# Swapping side chains on a nanobody against a UPF0033 protein

The site on this UPF0033 domain-containing protein from Alphaproteobacteria posed a problem of mixed chemistry. Leucines, a proline and a methionine offered a greasy surface, but aspartates, an arginine and exposed backbone lay among them. A binder had to cover the hydrocarbon without stranding the polar groups. All structures and binding effects described here were computed, not measured.

Target sequence: MSEETLDCIGLLCPLPVLRARKRLLALPAGTILAVQASDPMAAIDLPHFCAEAGHDFLGELQGAGFTTYRIRRNAT

Starting nanobody, numbered sequentially along the chain: QVQLVESGGGSAQPGGSLRLSCAVSGSTSNIYYAGWFRQAPGKQRELVARIYRIYDATNYADSVKGRFTISRDNGWNTVYLQSNSLKPEDSAVYYCNVFRIYGDGYDYDEYWGQGTQVTVSS

Predicted complex (target, then binder):
């Protein structure tokens, strides 16, 4: 299972979404992108982006001062 | 293009209230969020409040939670900051801010007003 990390700590929304959108286009289908973000609005922004773009939102995991949001690039 | 004009600043006593308004001219259909930042002399500009198109979600700095309320009209032509229970540490230049996303999510721009002074006497 392939997983890559995207560091968005310190960035205000919507910047984590904008960066995730760009990175996911460059990744193979089925790849998991782990987005690290500290802006609490990312908990709303990233799932909404996944629903709009058709990616799978796999969940979130709390870290020290940030949250990791896991997204699986859709098959298309 | 978008232009932002703030109003409603001025002087207040501690415990007082001010209602800031931000008039947004130009295209509002692509607004992702609108918000207020502030900057006191010698300090960095800091977030005060934001309101997002997504669910009208709001986000506040800890220092203003429970005292300030951000809102907007239906067309995003005016964004408001109701600033209650004012303290001397709230004194700053307050800037309206708009972030737009367009081009199928690949293009964005950000606009700032000229600022309005809020002064709370000590």
């Amino acid at each position: 299972m392939s997983e890559e990390t995207l560091d968005c700590i310190g960035l205000l929304c919507p910047l984590p979404v904008l960066r995730a959108r760009k990175r996911l286009l460059a990744l193979p289908a089925g790849t998991i992108l782990a987005v690290q973000a500290s802006d609490p609005m990312a908990a709303i922004d990233l799932p909404h982006f996944c629903a709009e773009a058709g990616h799978d939102f796999l969940g979130e995991l709390q870290g020290a001062g940030f949250t990791t949001y896991r997204i699986r690039r859709n098959a298309t | 293009q978008v232009q932002l004009v703030e109003s409603g600043g001025g002087s207040a006593q501690p415990g007082g209230s001010l209602r800031l308004s931000c008039a947004v001219s130009g295209s509002t259909s692509n607004i992702y969020y609108a918000g207020w930042f502030r900057q006191a002399p010698g300090k960095q500009r800091e977030l005060v409040a934001r309101i997002y198109r997504i669910y009208d979600a709001t986000n506040y700095a800890d220092s203003v939670k429970g005292r300030f309320t951000i809102s907007r009209d239906n067309g995003w032509n005016t964004v408001y900051l109701q600033s209650n229970s004012l303290k001397p540490e709230d004194s700053a230049v307050y800037y309206c801010n708009v972030f737009r996303i367009y081009g199928d999510g690949y293009d964005y721009d950000e606009y700032w007003g000229q600022g309005t002074q809020v002064t709370v006497s000590s």

The nanobody's CDR1 lay over target P14, CDR2 faced D39, M41, I44 and H48, and CDR3 followed the helix bearing L18, R21 and L25. Each mutant was made from the current lead, initially this starting design, and compared with it.

## F99M

F99, in CDR3, rested on target P14 and L18. The F99M mutant probably bound less well. It gave no reliable model of the complex, so I could only infer that a flexible methionine was a poor stand-in for a broad, rigid ring.

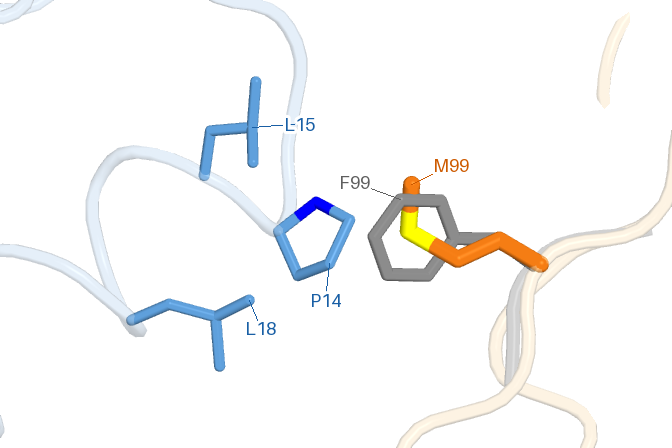
F99M beside target P14, L15 and L18, with the old side chain gray, the new one orange and target residues blue. Here and below, any dashes link polar atoms that lie close in one sampled model; the discussion ignores those that don't recur across predictions.

## I54V/N59Y

In CDR2, I54 touched target H48 and N59 lay against M41. Swapping both was likely detrimental to binding. The complex could not be modelled with confidence, and either valine's shorter reach or tyrosine's bulk may have been responsible.

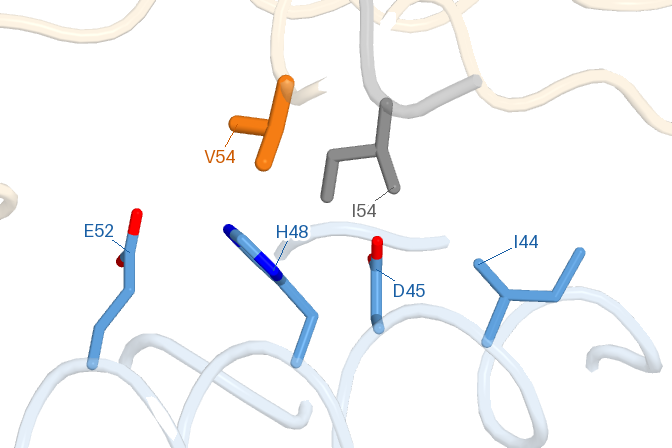
I54V near target I44, D45, H48 and E52.

## I101L

I101, in CDR3, bridged target P14 and L18. Leucine here made a predicted binder about equivalent to the lead, and was not kept. It held L18 but let go of P14, suggesting that the proline contact was dispensable at this position.

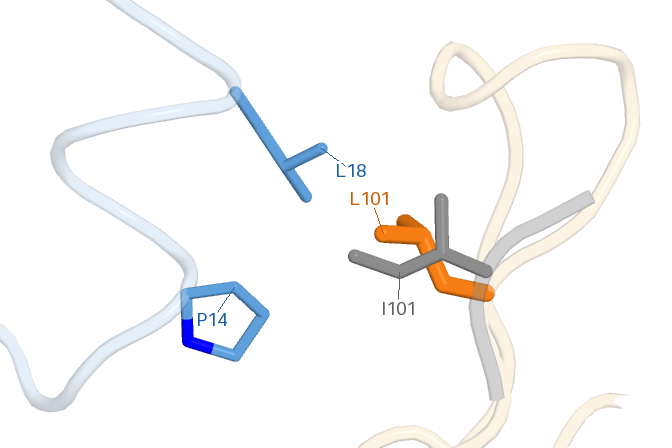
I101L beside target P14 and L18.

## Y52L/I54R

The CDR2 ring of Y52 sat on target C13 and M41, while I54 met H48. This double swap came out as affinity-reducing in the prediction. No dependable pose emerged, and the loss of a ring could not be separated from the arrival of a charge.

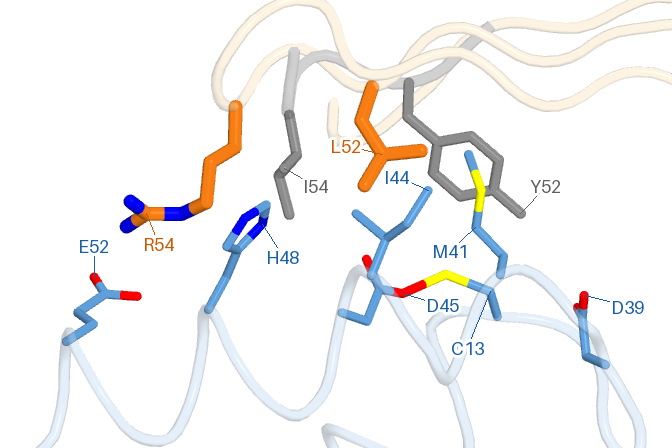
Y52L/I54R near target C13, M41, I44 and H48.

## Y33R/I54L

Y33, in CDR1, leaned on target P14, and I54 on H48. With both swapped, predicted affinity rose, and this mutant became the current lead. L54 kept H48, while R33 hydrogen-bonded to the backbone of target C13, as suits an arginine facing an exposed carbonyl. The binder's R50 gave up its own bond to that backbone and its contact with L12, and binder A57 left M41. Neither swap could claim the gain alone.

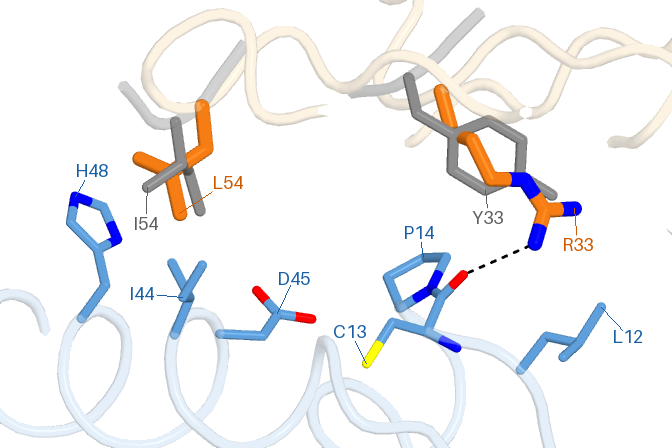
Y33R/I54L near target C13, P14, I44 and H48.

## R33I

The next swap replaced R33, the hydrogen-bond donor to target C13, with isoleucine. The mutant probably bound about equally well, and arginine stayed. I33 nestled against C13 and P14, and binder R50 recovered the backbone bond. Apparently either arginine could satisfy that backbone.

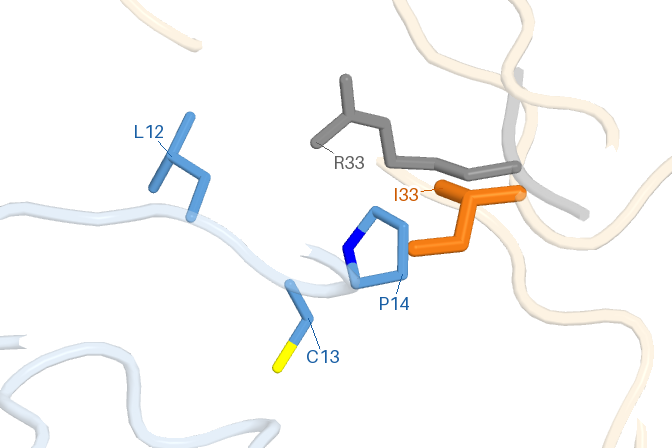
R33I beside target L12, C13 and P14.

## Y108I

In the current lead, Y108 of CDR3 covered target L15 and L18. Isoleucine here was likely very damaging to binding. The model found no convincing pose. Hydrophobicity alone seemed insufficient, perhaps because spanning these leucines took the reach of a ring.

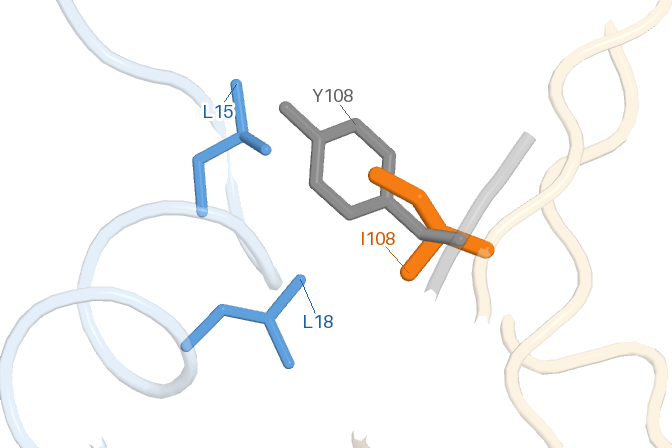
Y108I beside target L15 and L18.

## Y52R

Y52, still on target C13 and M41, was swapped for arginine. This was predicted to make a far poorer binder, with no trustworthy pose. Although target D39 was nearby, it already paired with binder R50, and another positive charge was presumably unwelcome against these sulfur-bearing, nonpolar side chains.

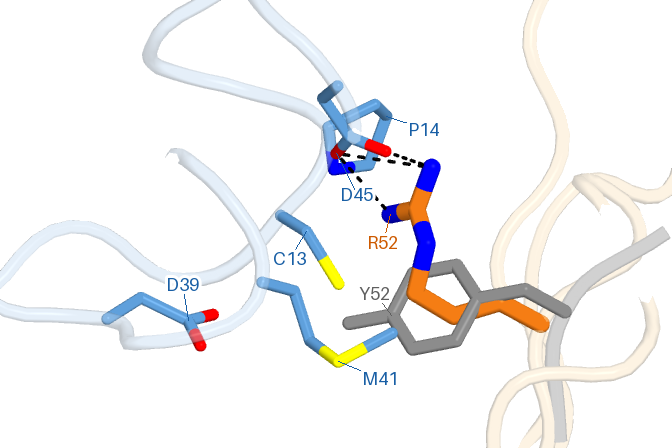
Y52R near target C13, D39, M41 and D45.

## Y52F

Phenylalanine kept the ring that Y52 laid on target C13 and M41 but dropped its hydroxyl. The swap was computed to be strongly affinity-enhancing, and the mutant became the current lead. F52 stayed on M41 and made no new contact to explain the gain. Possibly the hydroxyl had been buried without a partner, which would fit arginine's showing in the same spot.

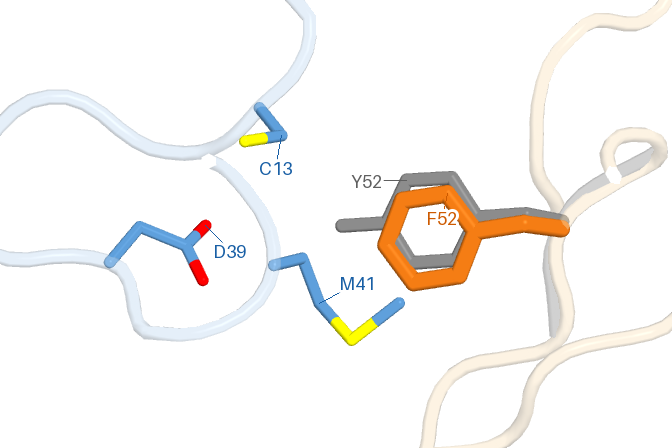
Y52F beside target C13, D39 and M41.

## G105Y

G105, in CDR3, hydrogen-bonded through its backbone to target R21. With tyrosine there, predicted affinity fell. The new ring reached target V17, L18, R21 and F49, binder D104 took over the backbone bond, and binder Y32 gained C13. However, binder F99 and Y108 lost L15, and I101 lost L18. The added bulk seemed to unseat the loop's existing grip.

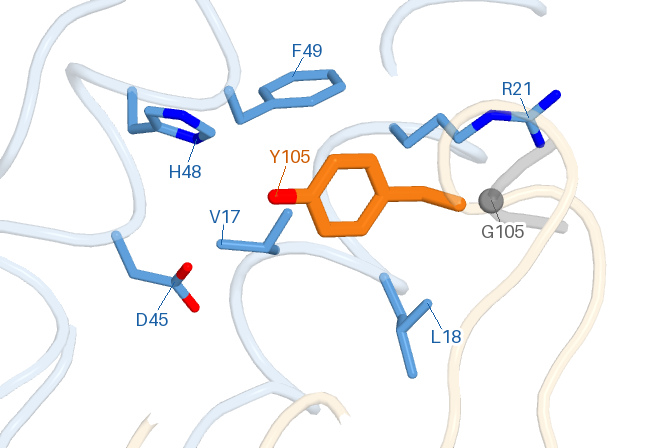
G105Y near target V17, L18, R21 and F49.

## I101F/G105I

These swaps enlarged both I101, on target P14 and L18, and G105, bonded to R21. The mutant probably bound much more weakly. F101 kept the old contacts, while I105 touched R21 without the hydrogen bond. Binder Y32 gained C13 and N59 lost M41. Glycine may again have been missed, though F101 could have shared the blame.

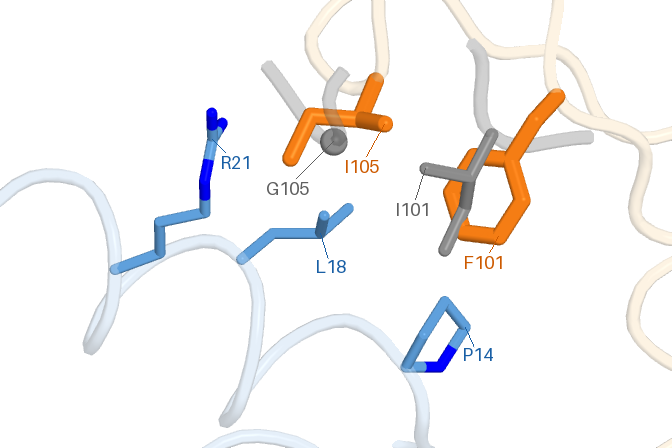
I101F/G105I beside target P14, L18 and R21.

## Y32I/D104Q

Y32, in CDR1, lay on target P14 and hydrogen-bonded to D45, while D104, in CDR3, only grazed R21. Swapping both was likely highly detrimental to binding. I32 touched P14 and L18 but could not bond to D45, and Q104 remained peripheral. Binder R33 gained P14 as I101 lost it, and the bond from G105 to R21 disappeared. Losing either the ring or the negative charge near R21 might have disturbed the loops.

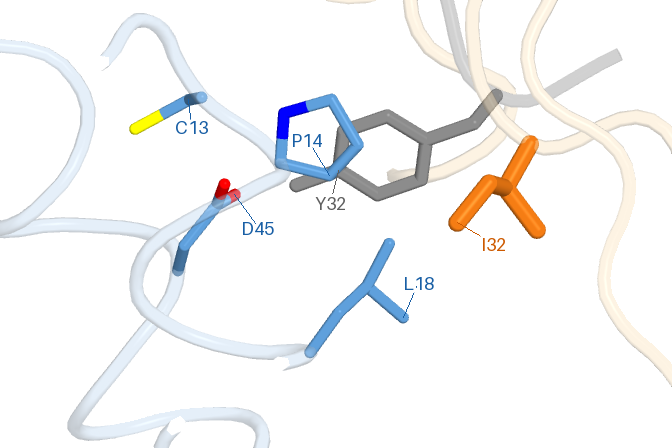
Y32I near target C13, P14, L18 and D45.

## Y32R/F99A

Y32 met target P14 and D45, and F99 by now spanned P14, L15 and L18. Replacing the pair made a far poorer predicted binder, for which no pose was credible. Arginine might in principle have paired with D45, but removing both rings probably left the proline poorly covered.

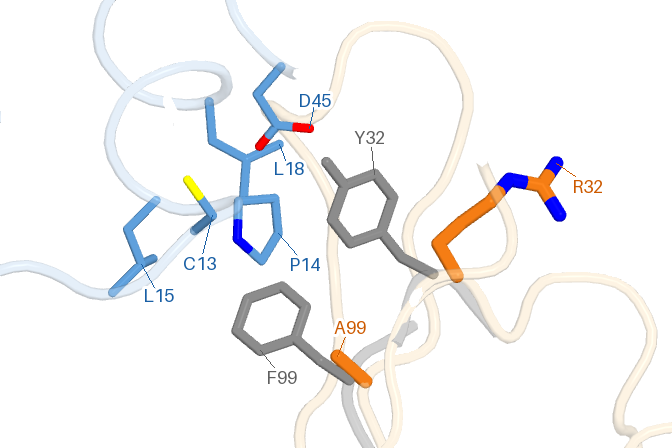
Y32R/F99A laid onto the current lead's pose, near target P14, L15, L18 and D45.

## R50M

R50, in CDR2, formed a salt bridge with target D39. The swap to methionine was computed to be affinity-reducing. M50 only brushed L12 and C13. Binder R33 gained P14, and A57 replaced N59 on M41, but this packing apparently did not make up for leaving the aspartate without its counter-charge.

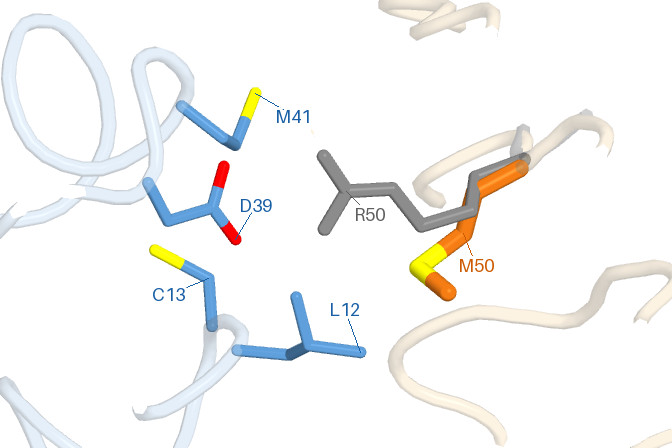
R50M near target L12, C13, D39 and M41.

## Y32F

This swap removed only the hydroxyl through which Y32, resting on target P14, bonded to D45. Predicted affinity stayed about level, and tyrosine was retained. F32 still covered P14, so the hydrogen bond seemed worth little, and the ring was the likelier asset.

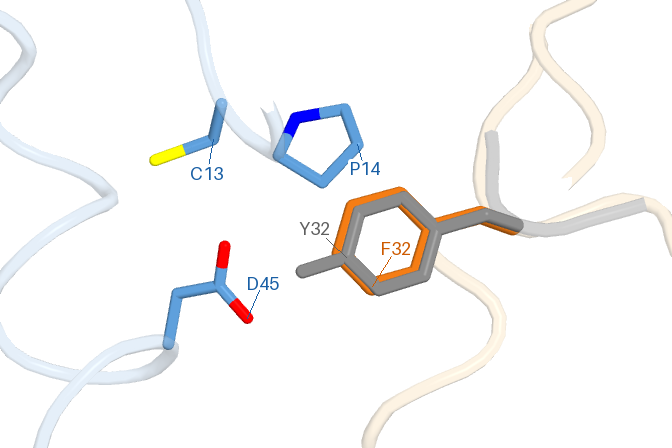
Y32F beside target C13, P14 and D45.

## R33S/L54Y

R33 bonded to the backbone of target C13, and L54 now lay against I44 and H48. The double mutant probably bound far worse. Y54 kept its predecessor's contacts and added a hydrogen bond to D45, and binder Y55 gained H48, but S33 scarcely reached P14. Serine may have left a gap that arginine or isoleucine had filled, although tyrosine could also have been too bulky.

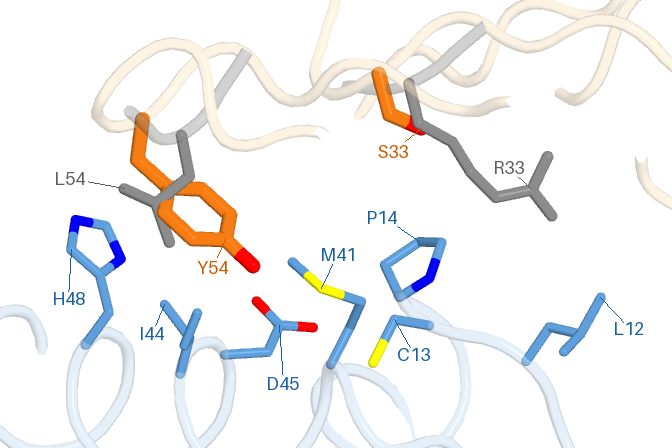
R33S/L54Y near target C13, P14, I44, D45 and H48.

## I101V

Valine trimmed a carbon from I101, which touched target P14 and L18. The swap was likely beneficial for binding and was carried forward. V101 held L18 and released P14, just as leucine had without benefit, so the contacts did not explain the gain. A smaller side chain may have let the neighboring rings settle.

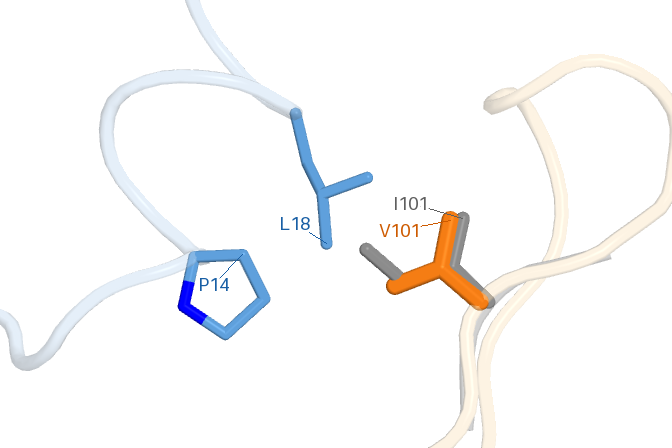
I101V beside target P14 and L18.

## The resulting design

The best design carried Y33R/Y52F/I54L/I101V. It was predicted to bind far better than the start, with a confidently modelled interface.

Final sequence: QVQLVESGGGSAQPGGSLRLSCAVSGSTSNIYRAGWFRQAPGKQRELVARIFRLYDATNYADSVKGRFTISRDNGWNTVYLQSNSLKPEDSAVYYCNVFRVYGDGYDYDEYWGQGTQVTVSS

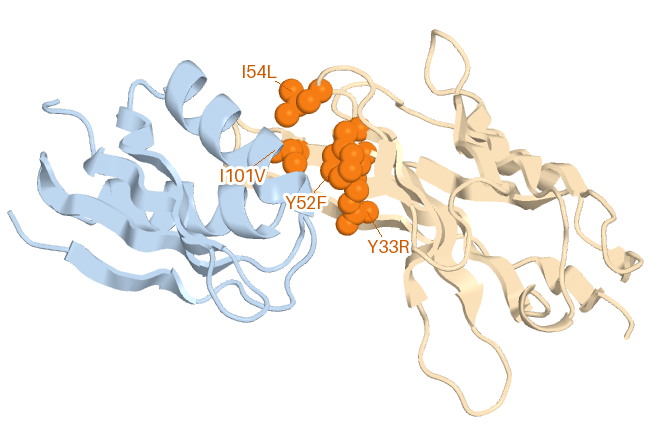
The final complex, with the target pale blue, the binder pale orange and side chains that differ from the start as orange spheres.

## What this target wanted

The predictions favored aromatic cover for the target's P14, L15 and L18, supplied by binder F99, Y108 and either tyrosine or phenylalanine at 32. Beside those rings, a small valine did best at 101. Glycine at 105 was favored for the backbone approach to target R21, next to binder Y106 on R21 and L25.

Across the site, the predictions favored phenylalanine at binder position 52 against target M41, and R50 opposite D39. Position 33 accepted arginine or isoleucine beside target C13. Leucine at 54 suited H48, though it was never tested alone. Binder F37, Y55 and N59 completed the modelled interface on L12, I44 and M41, without their individual worth being established.

The swaps to avoid, by these predictions, were those that removed the rings at 99 or 108, put a charge at 52, neutralized 50 or added bulk at 105. Extra contacts were no guarantee of better predicted binding, and both improvements from single swaps came from making a side chain slightly smaller.